Q: Which surface of the target does this minibinder cover? The target is the protein-export protein SecB from Parvularculaceae.

Target sequence: MSETTPNEGGNNQGASNGGANNPQAGGLPSLAVLAQYLKDLSFENPRAPASFADSGAAPKMEVDVNVNGRGLAQDRYEVELSVSARARRDDEVMFVVEATYAGAFEIKNVPADQMELVMLVECPRLLFPFVRQIIADATRNGNFPPLMLEPIDFFSVYQQNRARQAQNAGAQPAAHA

Starting binder, 73 residues: GPEPPIIVEVWIEDGEYRARVRIGNLTLNFDLFGLEFESDEEREEYFRNLFYRILELMFGEIDRSDVEFRFYN

The two are predicted to dock like this:
Amino acid sequence: MSETTPNEGGNNQGASNGGANNPQAGGLPSLAVLAQYLKDLSFENPRAPASFADSGAAPKMEVDVNVNGRGLAQDRYEVELSVSARARRDDEVMFVVEATYAGAFEIKNVPADQMELVMLVECPRLLFPFVRQIIADATRNGNFPPLMLEPIDFFSVYQQNRARQAQNAGAQPAAHA
Amino acid sequence: GPEPPIIVEVWIEDGEYRARVRIGNLTLNFDLFGLEFESDEEREEYFRNLFYRILELMFGEIDRSDVEFRFYN
């Protein structure tokens, strides 16, 4: 009858499985993506189709990124990554693209002094490739070369600015080629 | 005068801290919640340590002398 040896040996109530030999994994830090979703997307191409007749200098890009994190429940957080990119030529707006992409994350056993880095750096790093593709597709559909945003591309501007200051050169930016 | 290559600004808006990093044409904005400090010195040390780590994780090795912090009270 009750010959089956279930786990109920020493586990009458709130059974933990045999005491210390079944750790709850509650002591190890973990990060899991529960869901990802686009919350908002806009693309403006205000000079089309006349802008397609323009040729000349490469447009200047301005990129604005916002990271917002909030608690949803115990060990659960939403991180929003909002990216806005504006392209200008001769101070005229060629296009504006904006996307807000988010993830719901389960973050466990992370020390409080490291939680900011997880939410502000690690989570957005996981979301960024998806936002990048959304923006690239939107700009391609606007009849522009796809805008492929990479964090390293922004660092290139920093490096070029450092080199320019060291050389005391006037503006000799690399042509957009 | 010449603009530093990286500017980190920190301020309070509606009782919560906000931070902004500017690198050329890139602007990164961070909404920070639940932070409290006992002194201005503690606050500034926290944000310097935080943003040096953020910048190093995102961009690799940087020259910290290229980073200017601006704290607004």

A: It covers an exposed strand edge and the neighbouring helices. The binder's third strand pairs with target Val63, Val65 and Val67, its helix rests on target Leu117 and Val121, and its loops reach target Tyr158, Arg162 and Gln165. None of these binders has been made or tested; structures and outcomes alike are computed.

Q: My claim is that mutating binder Ile62 to Phe gives a better binder. Agree or disagree?

A: Disagree; it is predicted to bind worse. This loop isoleucine has no stable target contact, and the variant cannot be placed reliably, so contacts offer no explanation. The starting design remains the reference, meaning the best so far.

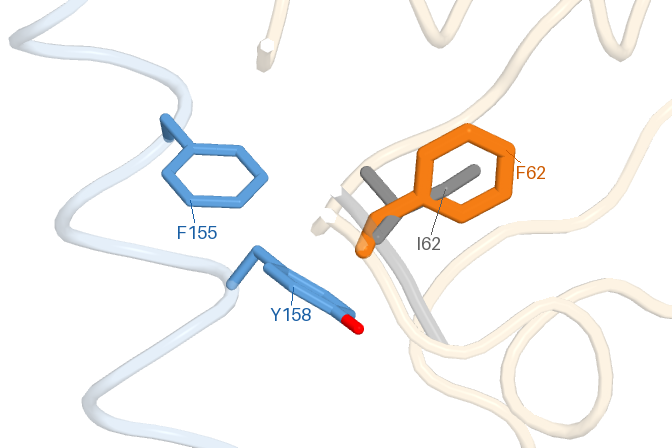
Ile62 to Phe, overlaid on the earlier pose, with the old side chain gray, the new one orange, and target Phe155 and Tyr158 blue. These views use one predicted model apiece and draw its polar contacts as dashes; some don't hold up in repeat predictions, and the text doesn't count them.

Q: Predict how binder Asp66 to Leu shifts affinity.

A: Downward; predicted affinity drops. The loop aspartate hydrogen-bonds to target Tyr158 and forms a salt bridge with Arg162. The variant's pose is uncertain, but leucine can make neither bond, which probably explains the loss.

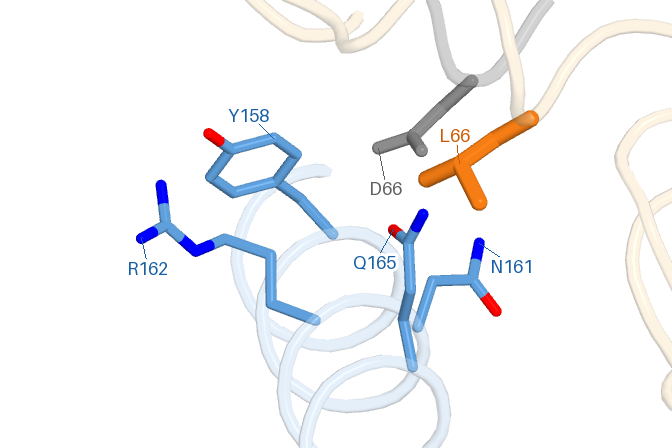
Asp66 to Leu, with target Tyr158, Asn161, Arg162 and Gln165.

Q: Which way does binding move with binder Leu26 to Glu?

A: Sharply downward, in the prediction. Leu26, on the pairing strand, nestles against target Val63 and Phe154. No dependable pose emerges with glutamate, plausibly because burying a charge in that oily patch is costly.

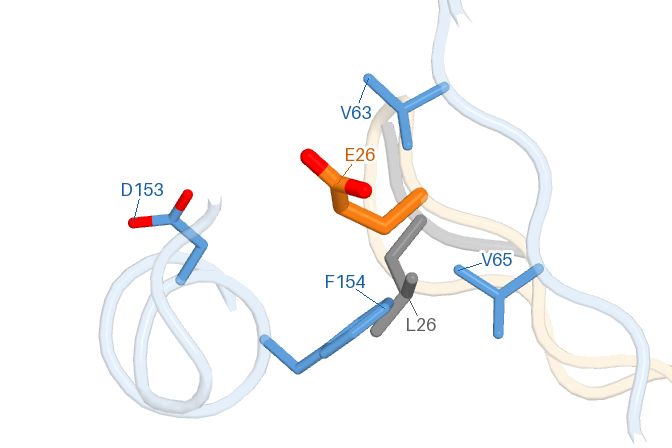
Leu26 to Glu, with target Val63, Val65, Asp153 and Phe154.

Q: Tell me whether binder Asp31 to Asn affects binding.

A: It seems to: predicted binding improves, and this variant becomes the reference. Both residues pair backbones with target Val67 and lie against Asn68, so the contacts leave the gain unexplained. Perhaps a neutral side chain is easier to accommodate at this strand edge.

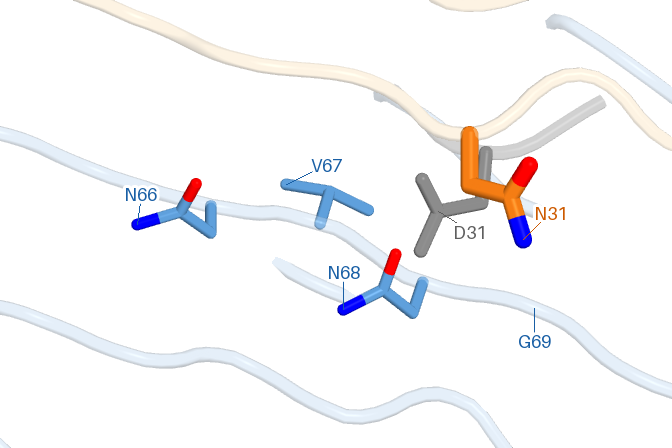
Asp31 to Asn, with target Asn66, Val67, Asn68 and Gly69.

Q: Suppose I say binder Thr27 to Arg beats the reference. Do you agree?

A: I disagree; modelled binding is weaker. Arginine keeps the strand pairing with target Val63 and Val65 and adds a salt bridge to Asp64, but binder Asn25 loses its hydrogen bond to the backbone of target Met61. The new charge pair may not repay that loss, or the removal of strand-favoring threonine.

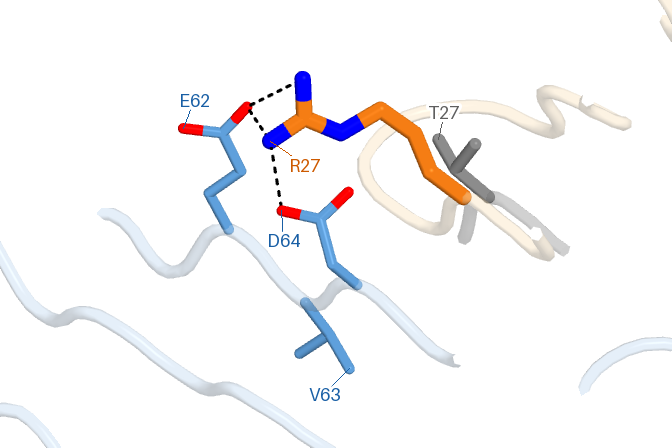
Thr27 to Arg, with target Glu62, Val63 and Asp64.

Q: What shift in affinity do you expect from binder Pro5 to Arg?

A: Neither up nor down; predicted affinity is about unchanged. Arginine keeps this loop's contact with target Gln165 and adds a hydrogen bond to it, while binder Asp66 stops leaning on target Tyr158. The changes may cancel, and proline stays.

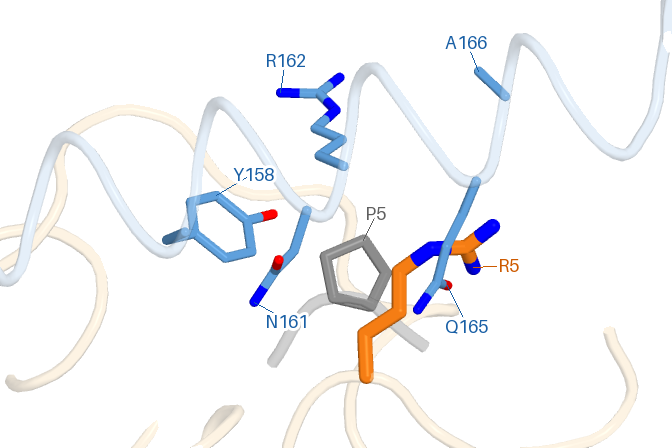
Pro5 to Arg, with target Tyr158, Arg162 and Gln165.

Q: Where does binding go with binder Ile54 to Val?

A: Upward, by the prediction, so valine is carried forward. On the helix, isoleucine touches target Leu117, Leu120 and Val121, whereas valine here reaches only Val121. Binder Asn25 gains contact with target Glu62, and binder Phe59 loses target Tyr158. The smaller side chain might let the helix settle better, though the contacts do not establish that.

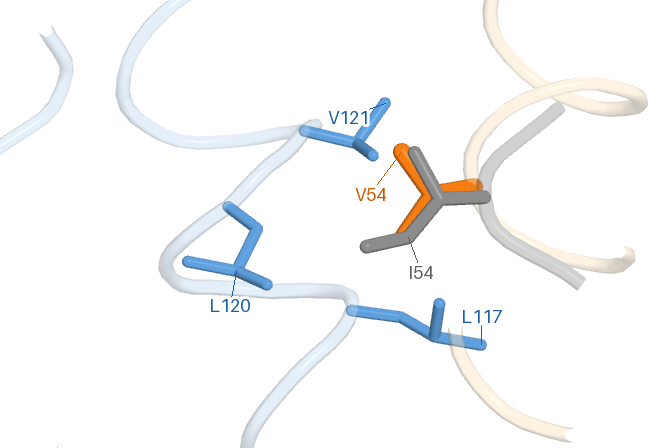
Ile54 to Val, with target Leu117, Leu120 and Val121.

Q: Do binder Gly1 to Ser and Met58 to Trp, made together, affect binding?

A: They seem to: predicted binding improves greatly, and both join the reference. Position 1 has no lasting target contact either way. On the helix, tryptophan keeps methionine's contact with target Val121 and adds a hydrogen bond to the Leu120 backbone, as its ring NH allows. Binder Pro5 and Asn25 lose contact with target Arg162 and Glu62, respectively. Tryptophan is the likelier contributor, but no variant separates the mutations.

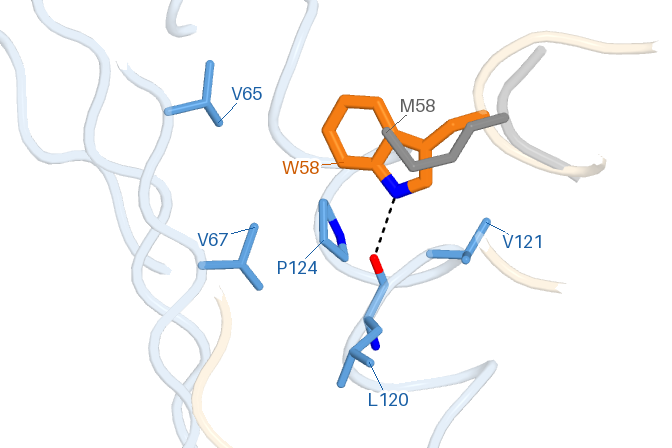
Met58 to Trp, with target Val65, Val67, Leu120, Val121 and Pro124.

Q: I claim binder Asp66 to Phe improves on the reference. Agree or disagree?

A: Disagree; it is expected to bind worse. The ring lies against target Arg162 and Gln165 but gives up the Tyr158 hydrogen bond and the Arg162 salt bridge. Together with the leucine result, this suggests that nonpolar bulk cannot replace those bonds.

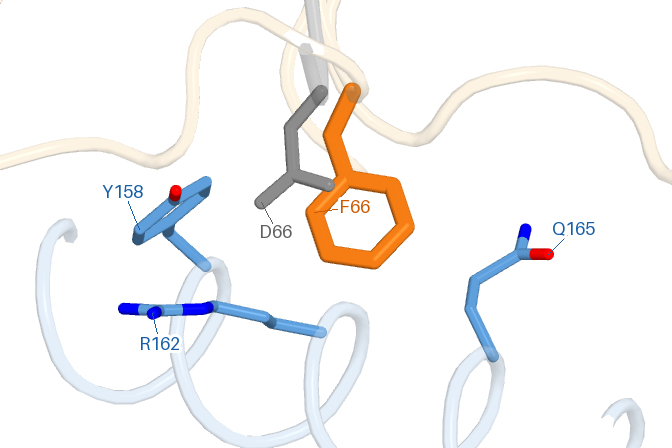
Asp66 to Phe, with target Tyr158, Arg162 and Gln165.

Q: Predict the direction of affinity for binder Leu32 to Phe.

A: Downward; computed affinity falls steeply. This strand leucine sits against target Leu120. Phenylalanine also reaches Glu116, but the binder shifts: its Asn31 and Phe33 lose their hold on target Gly69, and Asn31 trades packing for a hydrogen bond at target Asn68. The ring is probably too bulky here.

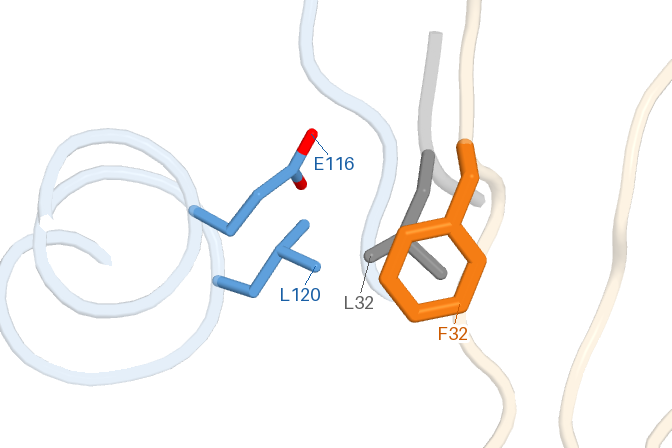
Leu32 to Phe, with target Glu116 and Leu120.

Q: Which direction does binding take with binder Asn25 to Asp?

A: Neither; it stays about flat in the prediction, and asparagine remains. This loop position keeps its backbone pairing with target Val63, loses the hydrogen bond to Met61, and now touches the like-charged Glu62. That looks unfavorable, so the contacts do not explain the tolerance.

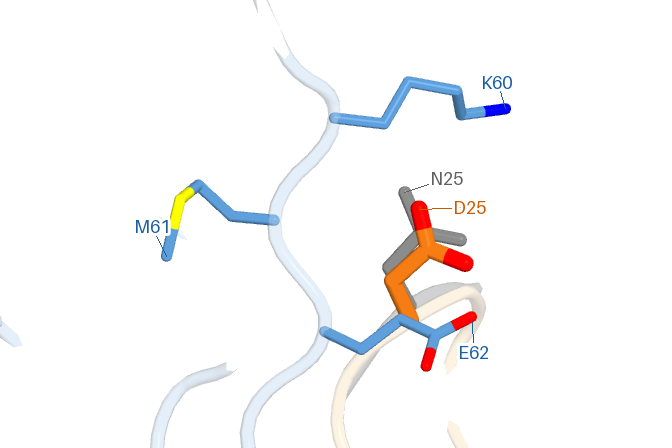
Asn25 to Asp, with target Lys60, Met61 and Glu62.

Q: Tell me whether binder Ile62 to Trp makes a difference.

A: It seems to: modelled binding weakens. In the current reference, isoleucine touches target Tyr158. Tryptophan does too, and binder Tyr46 gains a hydrogen bond to target Glu116, so no lost contact accounts for the decline. Since phenylalanine also fares worse, this loop may accommodate aromatic rings poorly.

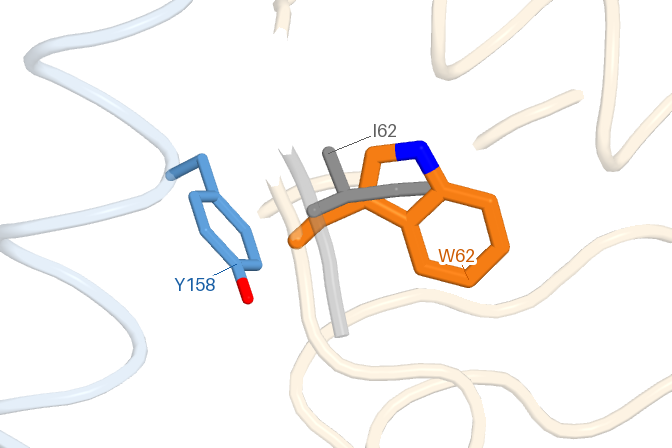
Ile62 to Trp, with target Tyr158.

Q: The binder Asp63 to Tyr variant outdoes the reference. Would you agree?

A: No; the two are predicted to be about equal, so aspartate stays. The loop's backbone hydrogen bond to target Tyr158 persists. Tyrosine and binder Pro5 gain contact with target Arg162, and binder Asp66 with Tyr158, but binder Phe59 leaves target Phe155, possibly offsetting the gains.

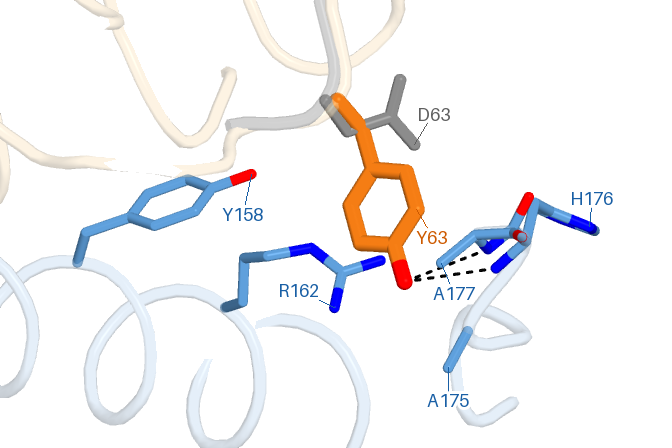
Asp63 to Tyr, with target Tyr158 and Arg162.

Q: How do you expect binder Glu3 to Leu to shift affinity?

A: Upward; predicted affinity rises, making this the reference. Leucine keeps the loop's backbone hydrogen bond to target Gln165 and settles against Asn161 and Arg162. The backbones of binder Pro4 and Ile6 now bond to target Tyr158, and binder Ile23 meets target Phe155. Meanwhile, binder Ile62 and Asp63 let go of Tyr158, and binder Phe59 of target Phe154. Leucine may help seat the binder's N-terminal stretch along this helix.

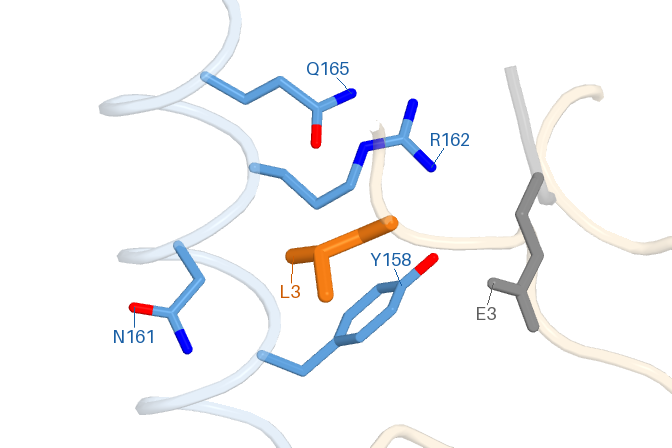
Glu3 to Leu, with the old binder overlaid on the new pose beside target Tyr158, Asn161, Arg162 and Gln165.

Q: Which way does binder Leu57 to Val move binding?

A: Far downward, as modelled. This helix leucine touches target Leu117 and Val121, and its backbone hydrogen-bonds to Arg125. Valine retains only Val121. It is probably too short and less suited to a helix, and new contacts from binder Leu50 to target Leu117 and binder Trp58 to target Pro124 do not appear to compensate.

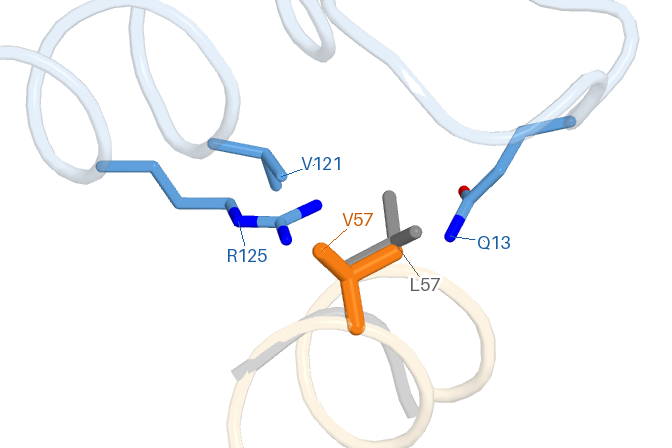
Leu57 to Val, with the old binder overlaid on the new pose beside target Gln13, Val121 and Arg125.

Q: Which design is best overall?

A: The one combining Gly1 to Ser, Glu3 to Leu, Asp31 to Asn, Ile54 to Val and Met58 to Trp. It is predicted to bind far better than the start, with a confidently modelled interface.

Final sequence: SPLPPIIVEVWIEDGEYRARVRIGNLTLNFNLFGLEFESDEEREEYFRNLFYRVLELWFGEIDRSDVEFRFYN

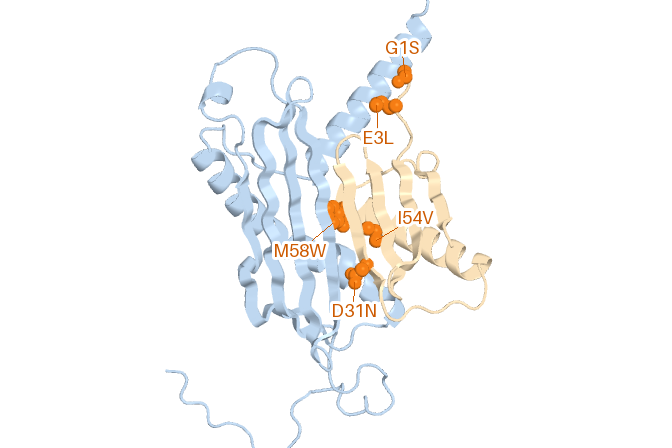
The whole final complex, with the target pale blue, the binder pale orange, and side chains that differ from the start as orange spheres.

Q: What does this target want from a binder?

A: The predictions favor a strand paired along target Val63 to Val67, with binder Leu26 against target Val63 and Phe154, threonine at 27, neutral asparagine at 31, and leucine at 32. Over target Leu117, Leu120 and Val121, they favor a helix bearing compact Val54, longer Leu57 and probably Trp58, with its hydrogen-bond donor. Around target Tyr158 and Arg162, they favor binder Leu3 for packing and Asp66 for polar bonds.

They argue against a negative charge at binder position 26, arginine at 27, aromatic rings at 32 or 62, valine at 57, and nonpolar residues at 66. An added contact alone is no assurance of better predicted binding, particularly when existing ones are lost.